# Side-chain chemistry at a minibinder interface with a leucine-rich repeat protein

The site on this leucine-rich repeat domain-containing protein from Gammaproteobacteria mixes aromatic rings with acidic side chains and exposed backbone. A binder must cover the rings without stranding the polar groups beside them, since these give up water when buried and need new hydrogen-bond partners.

Target sequence: MGDVLVFKLREQAGYFDATKFGDSELLKVPDDVVSLSLENAAITDVGISNLPFLYKVRCIDLDSTLITDKSIEVITEFKTLEELWIEDVKITDYGFKLLALLPKLKYVSLWDTEVSDEAYYYVKESLPHLTLEG

Starting 88-residue minibinder: DLKQLYGLRKEIRNESQALNEEAGRISPEEFAERLEAIKKKVEEFEKRLNEMEFEGDKKAWIKVSLDLMQKILRYFERVLAEKRKAAQ

This is the structural model for those sequences.
């Protein structure tokens, strides 16, 4: 049990590609999505606030979007979330620590330019099974 | 620099994800060729990481990526061996 494979969760029935969506179009995301891709989408915290409640989401890819800590506040409402991709986005220790509120979170990928060691340890201690690529 | 290191990480991940998704649809020879390309990038990632200086535990946290890459490579070697066996 030493092999952890880190691949984005992609299921055809529950996968939704929103990579070409803007903020207002996020209102159209189905609430039954399992894996949502927003990678490189021109979205901000406003767009994330437009999402419906994603009651069975397991994976969200937010790489290279314009979100901040405010979007993480929204994302933590999705308690089913298992994988979060937040590379090349602007979050701080505050937003990062909020991830401890996601009880099923198993994997996070980020670019660690401004998250302190203390915040990393806080989240890892709160979610001991989390694989954190920092 | 750190931006270049993360850029390389993203390349490795994207190529690994594509290889994993396509594994059942490509030949053992194509799989091996793409695996070799990924291995070379992982070697470069390790070299760059080892040469860089970081404050605190940042290097250790980034090293998680290297550990995961190496686990993925071991998995791919097993997939390749199985694909070659099935082709016989």
């Amino acid at each position: 049990m030493g092999d952890v494979l880190v691949f984005k969760l992609r299921e055809q029935a529950g996968y939704f590609d929103a990579t070409k969506f803007g903020d207002s179009e996020l209102l159209k995301v189905p609430d039954d999505v399992v894996s949502l891709s927003l990678e490189n989408a021109a979205i901000t915290d406003v767009g994330i606030s437009n999402l419906p409640f994603l009651y069975k989401v397991r994976c969200i890819d937010l790489d290279s979007t314009l979100i901040t800590d405010k979007s993480i506040e929204v994302i933590t409402e999705f308690k089913t979330l298992e994988e979060l991709w937040i590379e090349d986005v602007k979050i701080t220790d505050y937003g990062f620590k909020l991830l401890a509120l996601l009880p099923k979170l198993k994997y996070v990928s980020l670019w660690d330019t401004e998250v302190s060691d203390e915040a990393y340890y806080y989240v890892k201690e709160s979610l001991p099974h989390l694989t954190l690529e920092g | 620099d750190l931006k270049q290191l993360y850029g390389l990480r993203k390349e490795i991940r994207n190529e690994s994800q594509a290889l994993n998704e396509e594994a059942g649809r490509i030949s053992p020879e194509e799989f091996a060729e793409r695996l070799e390309a990924i291995k070379k990038k992982v070697e470069e990632f390790e070299k760059r990481l080892n040469e860089m200086e970081f404050e605190g535990d940042k290097k250790a946290w980034i090293k998680v990526s290297l550990d995961l890459m190496q686990k993925i490579l071991r998995y791919f070697e097993r997939v390749l061996a199985e694909k070659r066996k099935a082709a016989q």

All structures and effects described here were predicted by modelling, and none was tested in the laboratory. The binder met the target mainly through its helices 1 and 3. Each mutant carried a pair of binder mutations and was compared with the working design, the best sequence up to that point.

## The contact face of helix 3

The K58I and I72M mutant underperformed severely in silico. In helix 3, Lys58 had formed a salt bridge with the target's Asp112 and a hydrogen bond to its Val115 backbone, while Ile72 lay against the target's Phe7. Isoleucine can make neither polar interaction, a plausible cost, but no reliable binding pose emerged to show what either mutation did. The starting sequence remained the working design.

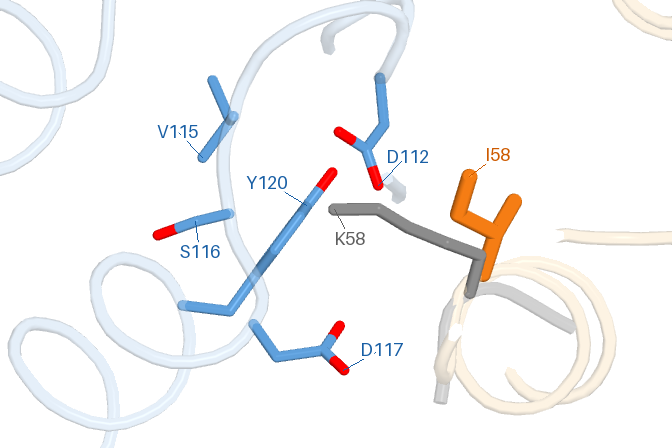
K58I overlaid on the earlier pose near target Asp112 and Val115, with the old side chain gray, the new one orange and target residues blue. The close-ups each come from a single predicted structure, whose polar contacts are dashed; the discussion ignores those that don't recur across predictions.

With S65T and L68K, the modelled interaction became much weaker. Ser65 had hydrogen-bonded to the target's Glu133, and Leu68 had rested on that glutamate and the target's Val6. Threonine adds a branch and lysine brings charge to a partly nonpolar contact. Either might have interfered, though the mutant could not be placed with confidence.

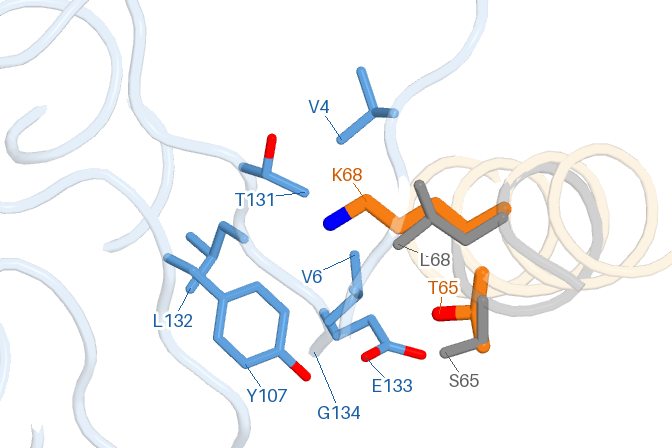
S65T and L68K overlaid on the earlier pose beside target Val4, Val6 and Glu133.

## Aromatic and acidic contacts of helices 1 and 3

Y6W with V64I also fell far behind in silico. Tyr6, in helix 1, had packed against the target's Trp111 and hydrogen-bonded to its Asp112 backbone, while Val64 in helix 3 touched the target's Glu133. Both replacements were larger, and tryptophan lacks the hydroxyl, but without a dependable pose neither crowding nor lost bonding could be confirmed.

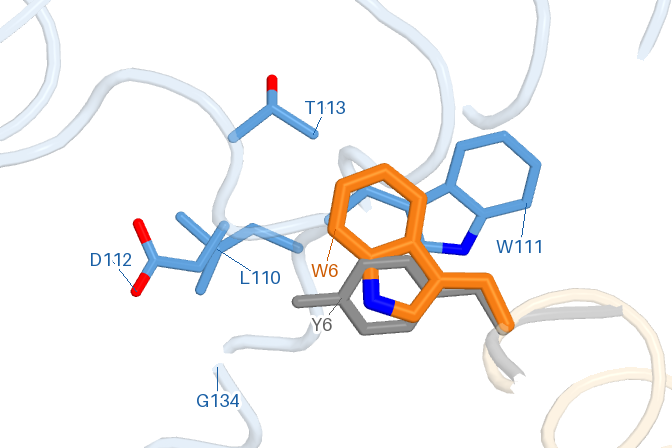
Y6W superimposed on the earlier pose near target Trp111 and Asp112.

Pairing Y6F with E21D sharply weakened the modelled interaction. Phenylalanine kept the ring of Tyr6 but removed its hydrogen-bonding group. Aspartate kept the charge of Glu21, further along helix 1, but shortened the side chain that had formed a salt bridge with the target's Arg10. Despite these modest changes, the pose became uncertain.

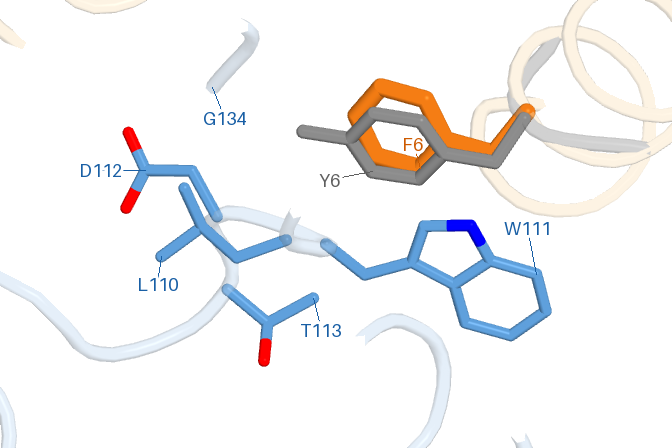
Y6F overlaid on the earlier pose beside target Leu110, Trp111 and Asp112.

The mutant carrying Q17M and K58T underperformed by a wide margin in silico. Gln17 in helix 1 had lain against the target's Phe7, a contact methionine might in principle preserve. Threonine was probably too short to reach the target's Val115 backbone as Lys58 had. The complex was too poorly defined to test either idea.

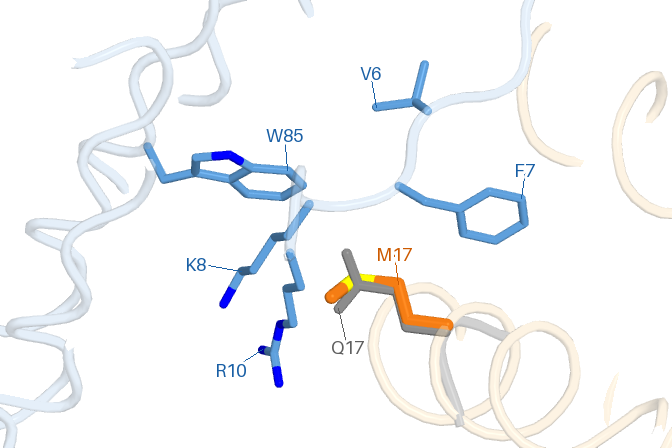
Q17M placed on the earlier pose near target Phe7, Lys8 and Arg10.

Y6G and V64F together gave a far weaker modelled interaction, with no credible pose. Glycine removed the side chain that had covered the target's Trp111, and it generally destabilizes helices. Phenylalanine introduced a bulky ring where the compact Val64 had met the target's Glu133. Either change could have accounted for the loss.

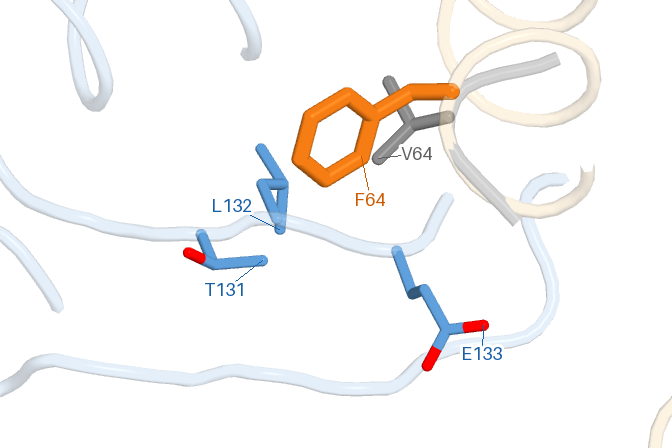
V64F overlaid on the earlier pose next to target Thr131, Leu132 and Glu133.

For Q17L with K71G, in silico performance dropped steeply. Leucine offered the target's Phe7 a nonpolar partner but lacked the amide of Gln17. Glycine eliminated the side chain with which Lys71 had touched the target's Gly2, and may have loosened helix 3. The position of the binder was left unresolved.

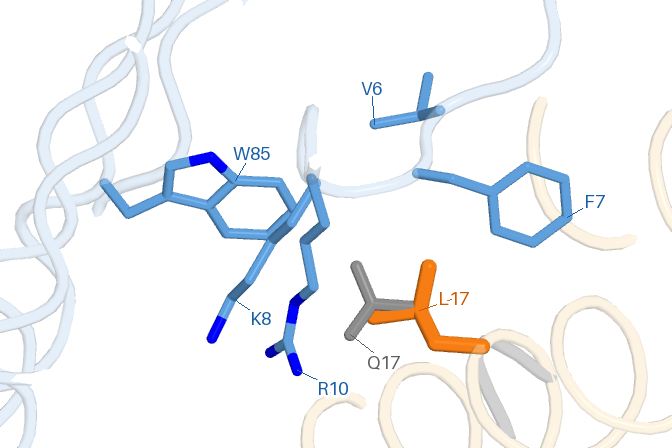
Q17L superimposed on the earlier pose beside target Phe7 and Lys8.

The modelled interaction was much weaker after R13M and N20V, both in helix 1. Arg13 had combined packing on the target's Trp85 with a salt bridge to its Glu87, and methionine could supply only the packing. Asn20 had contacted the target's Phe7, where valine brought a branched side chain less suited to a helix. No trustworthy pose was available to weigh these explanations.

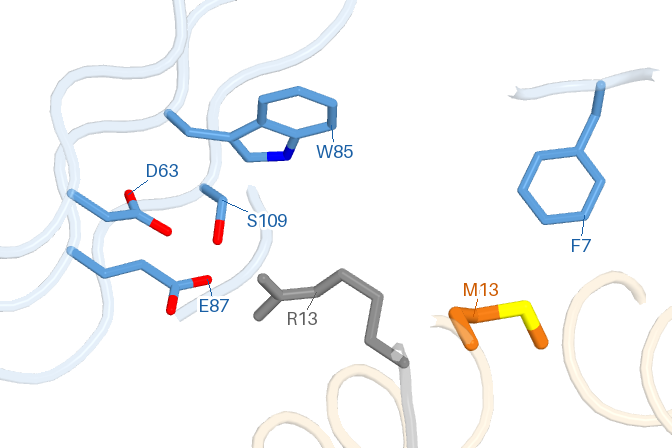
R13M with target Asp63, Trp85 and Glu87.

K10E combined with K58G underperformed heavily in silico and gave no well-defined complex. The first mutation reversed the charge of a helix 1 lysine paired with the target's Glu39. The second removed the side chain that had reached the target's Asp112 and Val115. Making the binder more negative probably suited this acidic surface poorly.

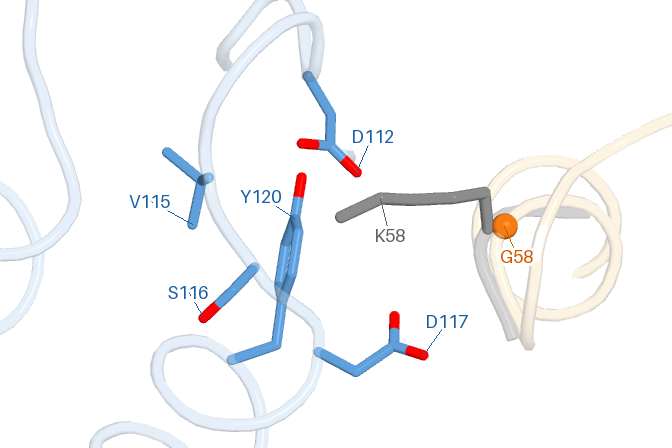
K58G overlaid on the earlier pose near target Asp112, Val115 and Asp117.

## Along helix 1 and its neighbours

Q17Y with E21D made the modelled interaction weaker. Tyr17 kept the contact with the target's Phe7 and extended to its Arg10, but Asp21 lost the salt bridge to that arginine and only grazed the target's Glu11. Elsewhere, the binder's Leu68 and Phe76 lost their packing on the target's Val6 and Phe7, respectively. The added ring contact apparently did not offset these losses.

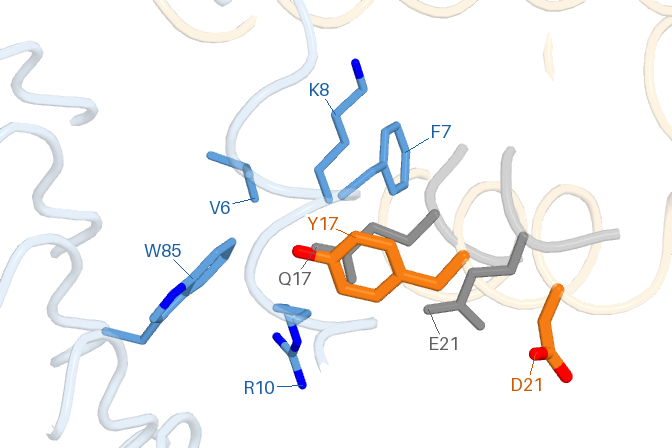
Q17Y and E21D near target Phe7, Lys8 and Arg10.

The L2H and I62E mutant trailed the working design by a long way in silico. Leu2 in helix 1 had only brushed the target's Thr113, and Ile62 in helix 3 its Gly134, so the old contacts did little to explain the result. Glutamate may have been repelled by the acidic surroundings or disturbed the binder's own packing, but the pose was too uncertain to tell.

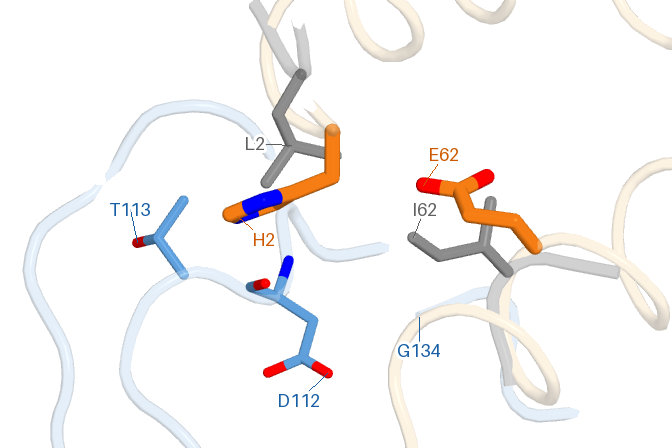
L2H and I62E placed on the earlier pose beside target Asp112, Thr113 and Gly134.

Y6R and Q17R left the modelled interaction essentially unchanged. Arg6 still packed on the target's Trp111, and exchanged the backbone hydrogen bond for one to the target's Ser64 and salt bridges with its Glu87 and Asp88. Arg17 kept the contact with the target's Phe7 but lay against its like-charged Arg10.

The binder's Leu2, Arg9 and Ser16 gained contacts, while its Arg13 lost the salt bridge to target Glu87 and its Leu68 left target Val6. Gains and losses seemed to cancel, and the mutant was not adopted. Position 6 could evidently accommodate a non-aromatic residue in this pairing.

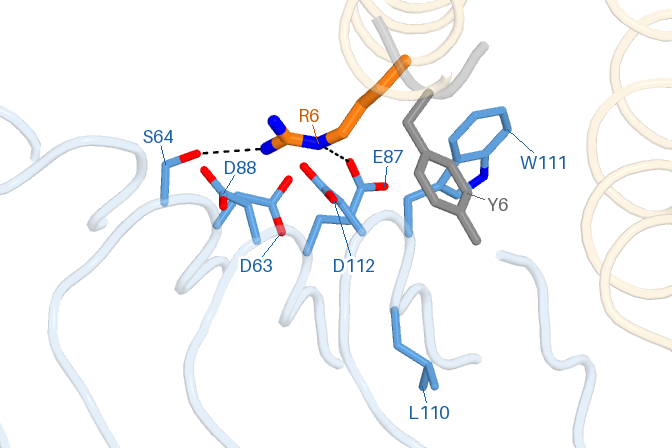
Y6R among target Ser64, Glu87, Asp88 and Trp111.

With R9Y and R13K, the binder underperformed markedly in silico and could not be positioned reliably. Both helix 1 arginines had formed salt bridges with the target's Glu87, and Arg9 had also hydrogen-bonded to its Leu110 backbone. Tyrosine removed one charge, while lysine kept the other but lacked the flat guanidinium group that suits a ring such as target Trp85. Their separate effects were unknown.

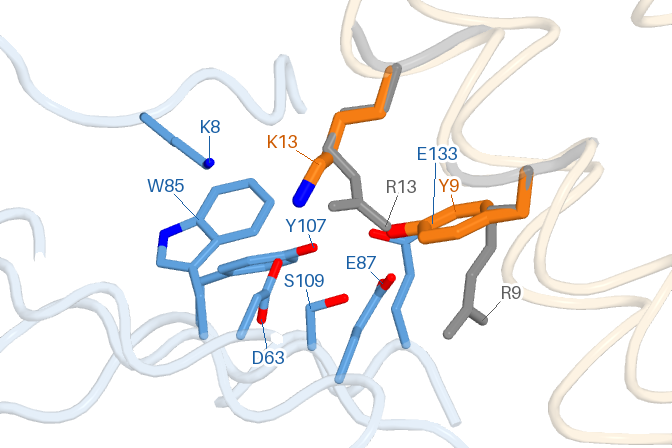
R9Y and R13K overlaid on the earlier pose near target Trp85, Glu87 and Ser109.

## Around the target's Asp117 and Glu133

The K58R and W61R mutant outperformed the working design by a large margin in silico. Trp61, in helix 3, had packed against the target's Tyr120 and Tyr121. Arg61 kept the Tyr120 contact, formed a salt bridge with the target's Asp117 and hydrogen-bonded to the backbone of its Val115 and Gly134. Arg58 preserved the hydrogen bond to target Val115 but not the salt bridge to target Asp112.

The binder's Asp57 no longer had its charge close to target Asp117, and it gained packing on target Tyr121. The binder's Arg13 traded its salt bridge for hydrogen bonds to target Tyr107 and the Val6 backbone. Arginine at 61 appeared well suited to covering a ring while satisfying the polar groups around it, although its contribution was not isolated. Both mutations entered the working design.

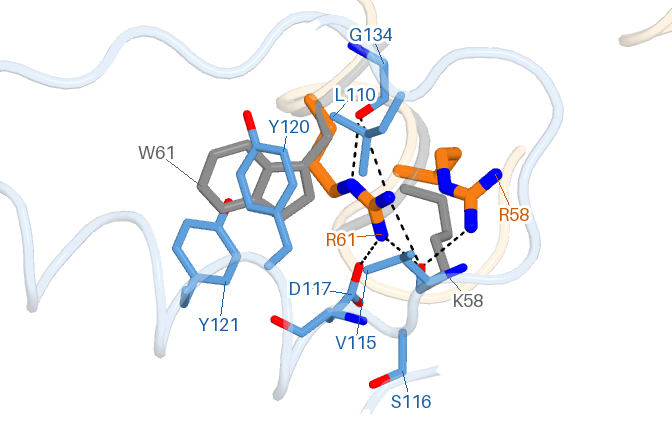
K58R and W61R beside target Val115, Asp117, Tyr120 and Gly134.

Adding R9Y and K71Q strengthened the modelled interaction further. In the working design, Arg9 had formed salt bridges with the target's Glu87 and Glu133, hydrogen-bonded to its Ser109 and touched its Trp111. Tyr9 hydrogen-bonded to Glu87 and Ser109 instead, and packed against Trp111 and both glutamates. Gln71 moved from the lysine's contact with target Gly2 to target Asp3 and Val4, bonding to the Val4 backbone.

The binder's Tyr6 and Leu68 gained packing on target Asp88 and Val4, respectively, while its Arg13 lost the recently gained hydrogen bonds. Closer packing with continued hydrogen bonding may have compensated for the lost charges. R9Y had earlier accompanied a large decline, so R13K or the different background probably mattered there. Both mutations were carried forward.

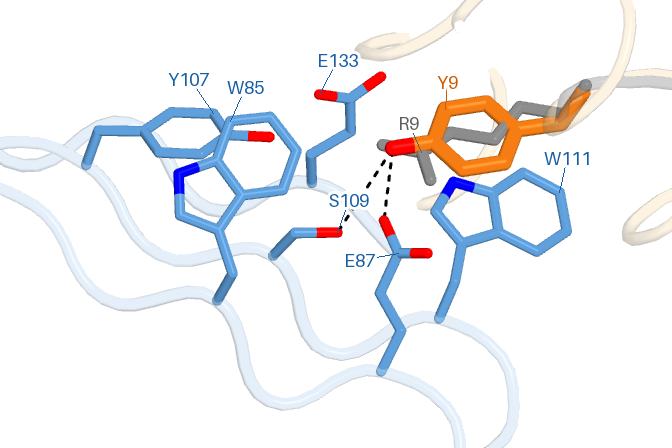
R9Y among target Glu87, Ser109, Trp111 and Glu133.

R61I together with S65N made the modelled interaction far weaker. Isoleucine could not reproduce the salt bridge from Arg61 to the target's Asp117 or its backbone hydrogen bonds. Ser65 had by then been hydrogen-bonding to the target's Trp111 and Glu133, in a space that might not admit asparagine. With no convincing pose, these remained inferences, and the mutant was discarded.

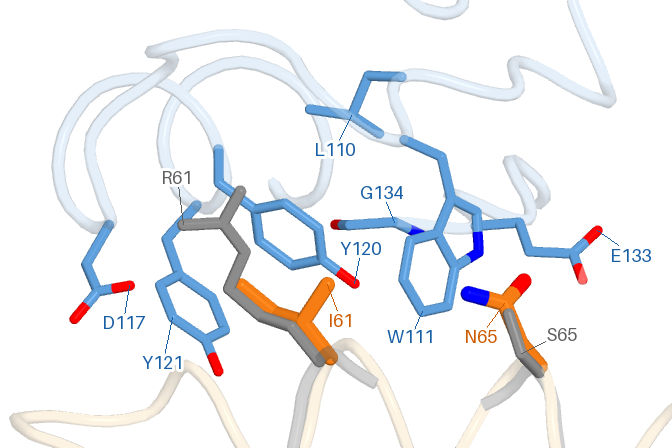
R61I and S65N overlaid on the earlier pose near target Trp111, Asp117, Tyr120 and Glu133.

## The resulting interface

The best design carried R9Y, K58R, W61R and K71Q. It far outperformed the starting sequence in silico, and its interface was predicted with confidence.

Final sequence: DLKQLYGLYKEIRNESQALNEEAGRISPEEFAERLEAIKKKVEEFEKRLNEMEFEGDRKARIKVSLDLMQQILRYFERVLAEKRKAAQ

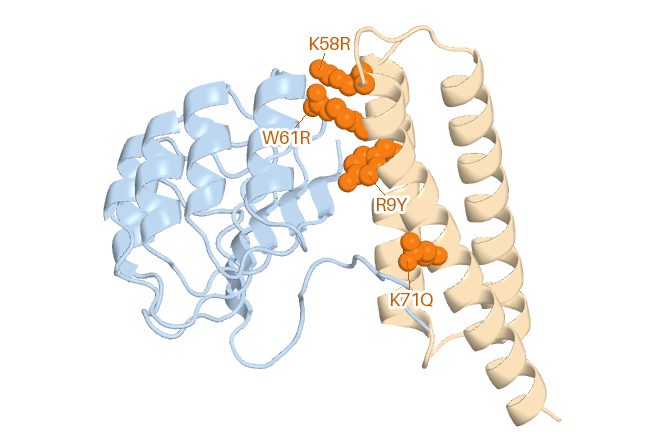
The final complex, with the target pale blue, the binder pale orange and the side chains that differ from the start shown as orange spheres.

The predictions favored side chains that both packed and hydrogen-bonded. On binder helix 1, these included Tyr6 and Tyr9 against the target's Trp111 and Glu87, alongside Arg13, which lay on target Trp85 and paired with target Asp63 and Glu87. On helix 3, they favored arginine at 61 for the target's Asp117 and nearby backbone, a long basic residue at 58, and the small Ser65 beside target Trp111 and Glu133. Binder Leu68, Ile72, Tyr75 and Phe76 supplied hydrophobic cover for the target's Val4 to Phe7 segment, with Gln71 bonding to its backbone.

Because mutations came in pairs, preferences at single positions remained tentative. The predictions weighed against short or nonpolar residues at binder position 58, against replacing Arg13, Ser65 or Arg61, and against putting glycine in the contact helices or new acidic residues opposite the target's acidic surface.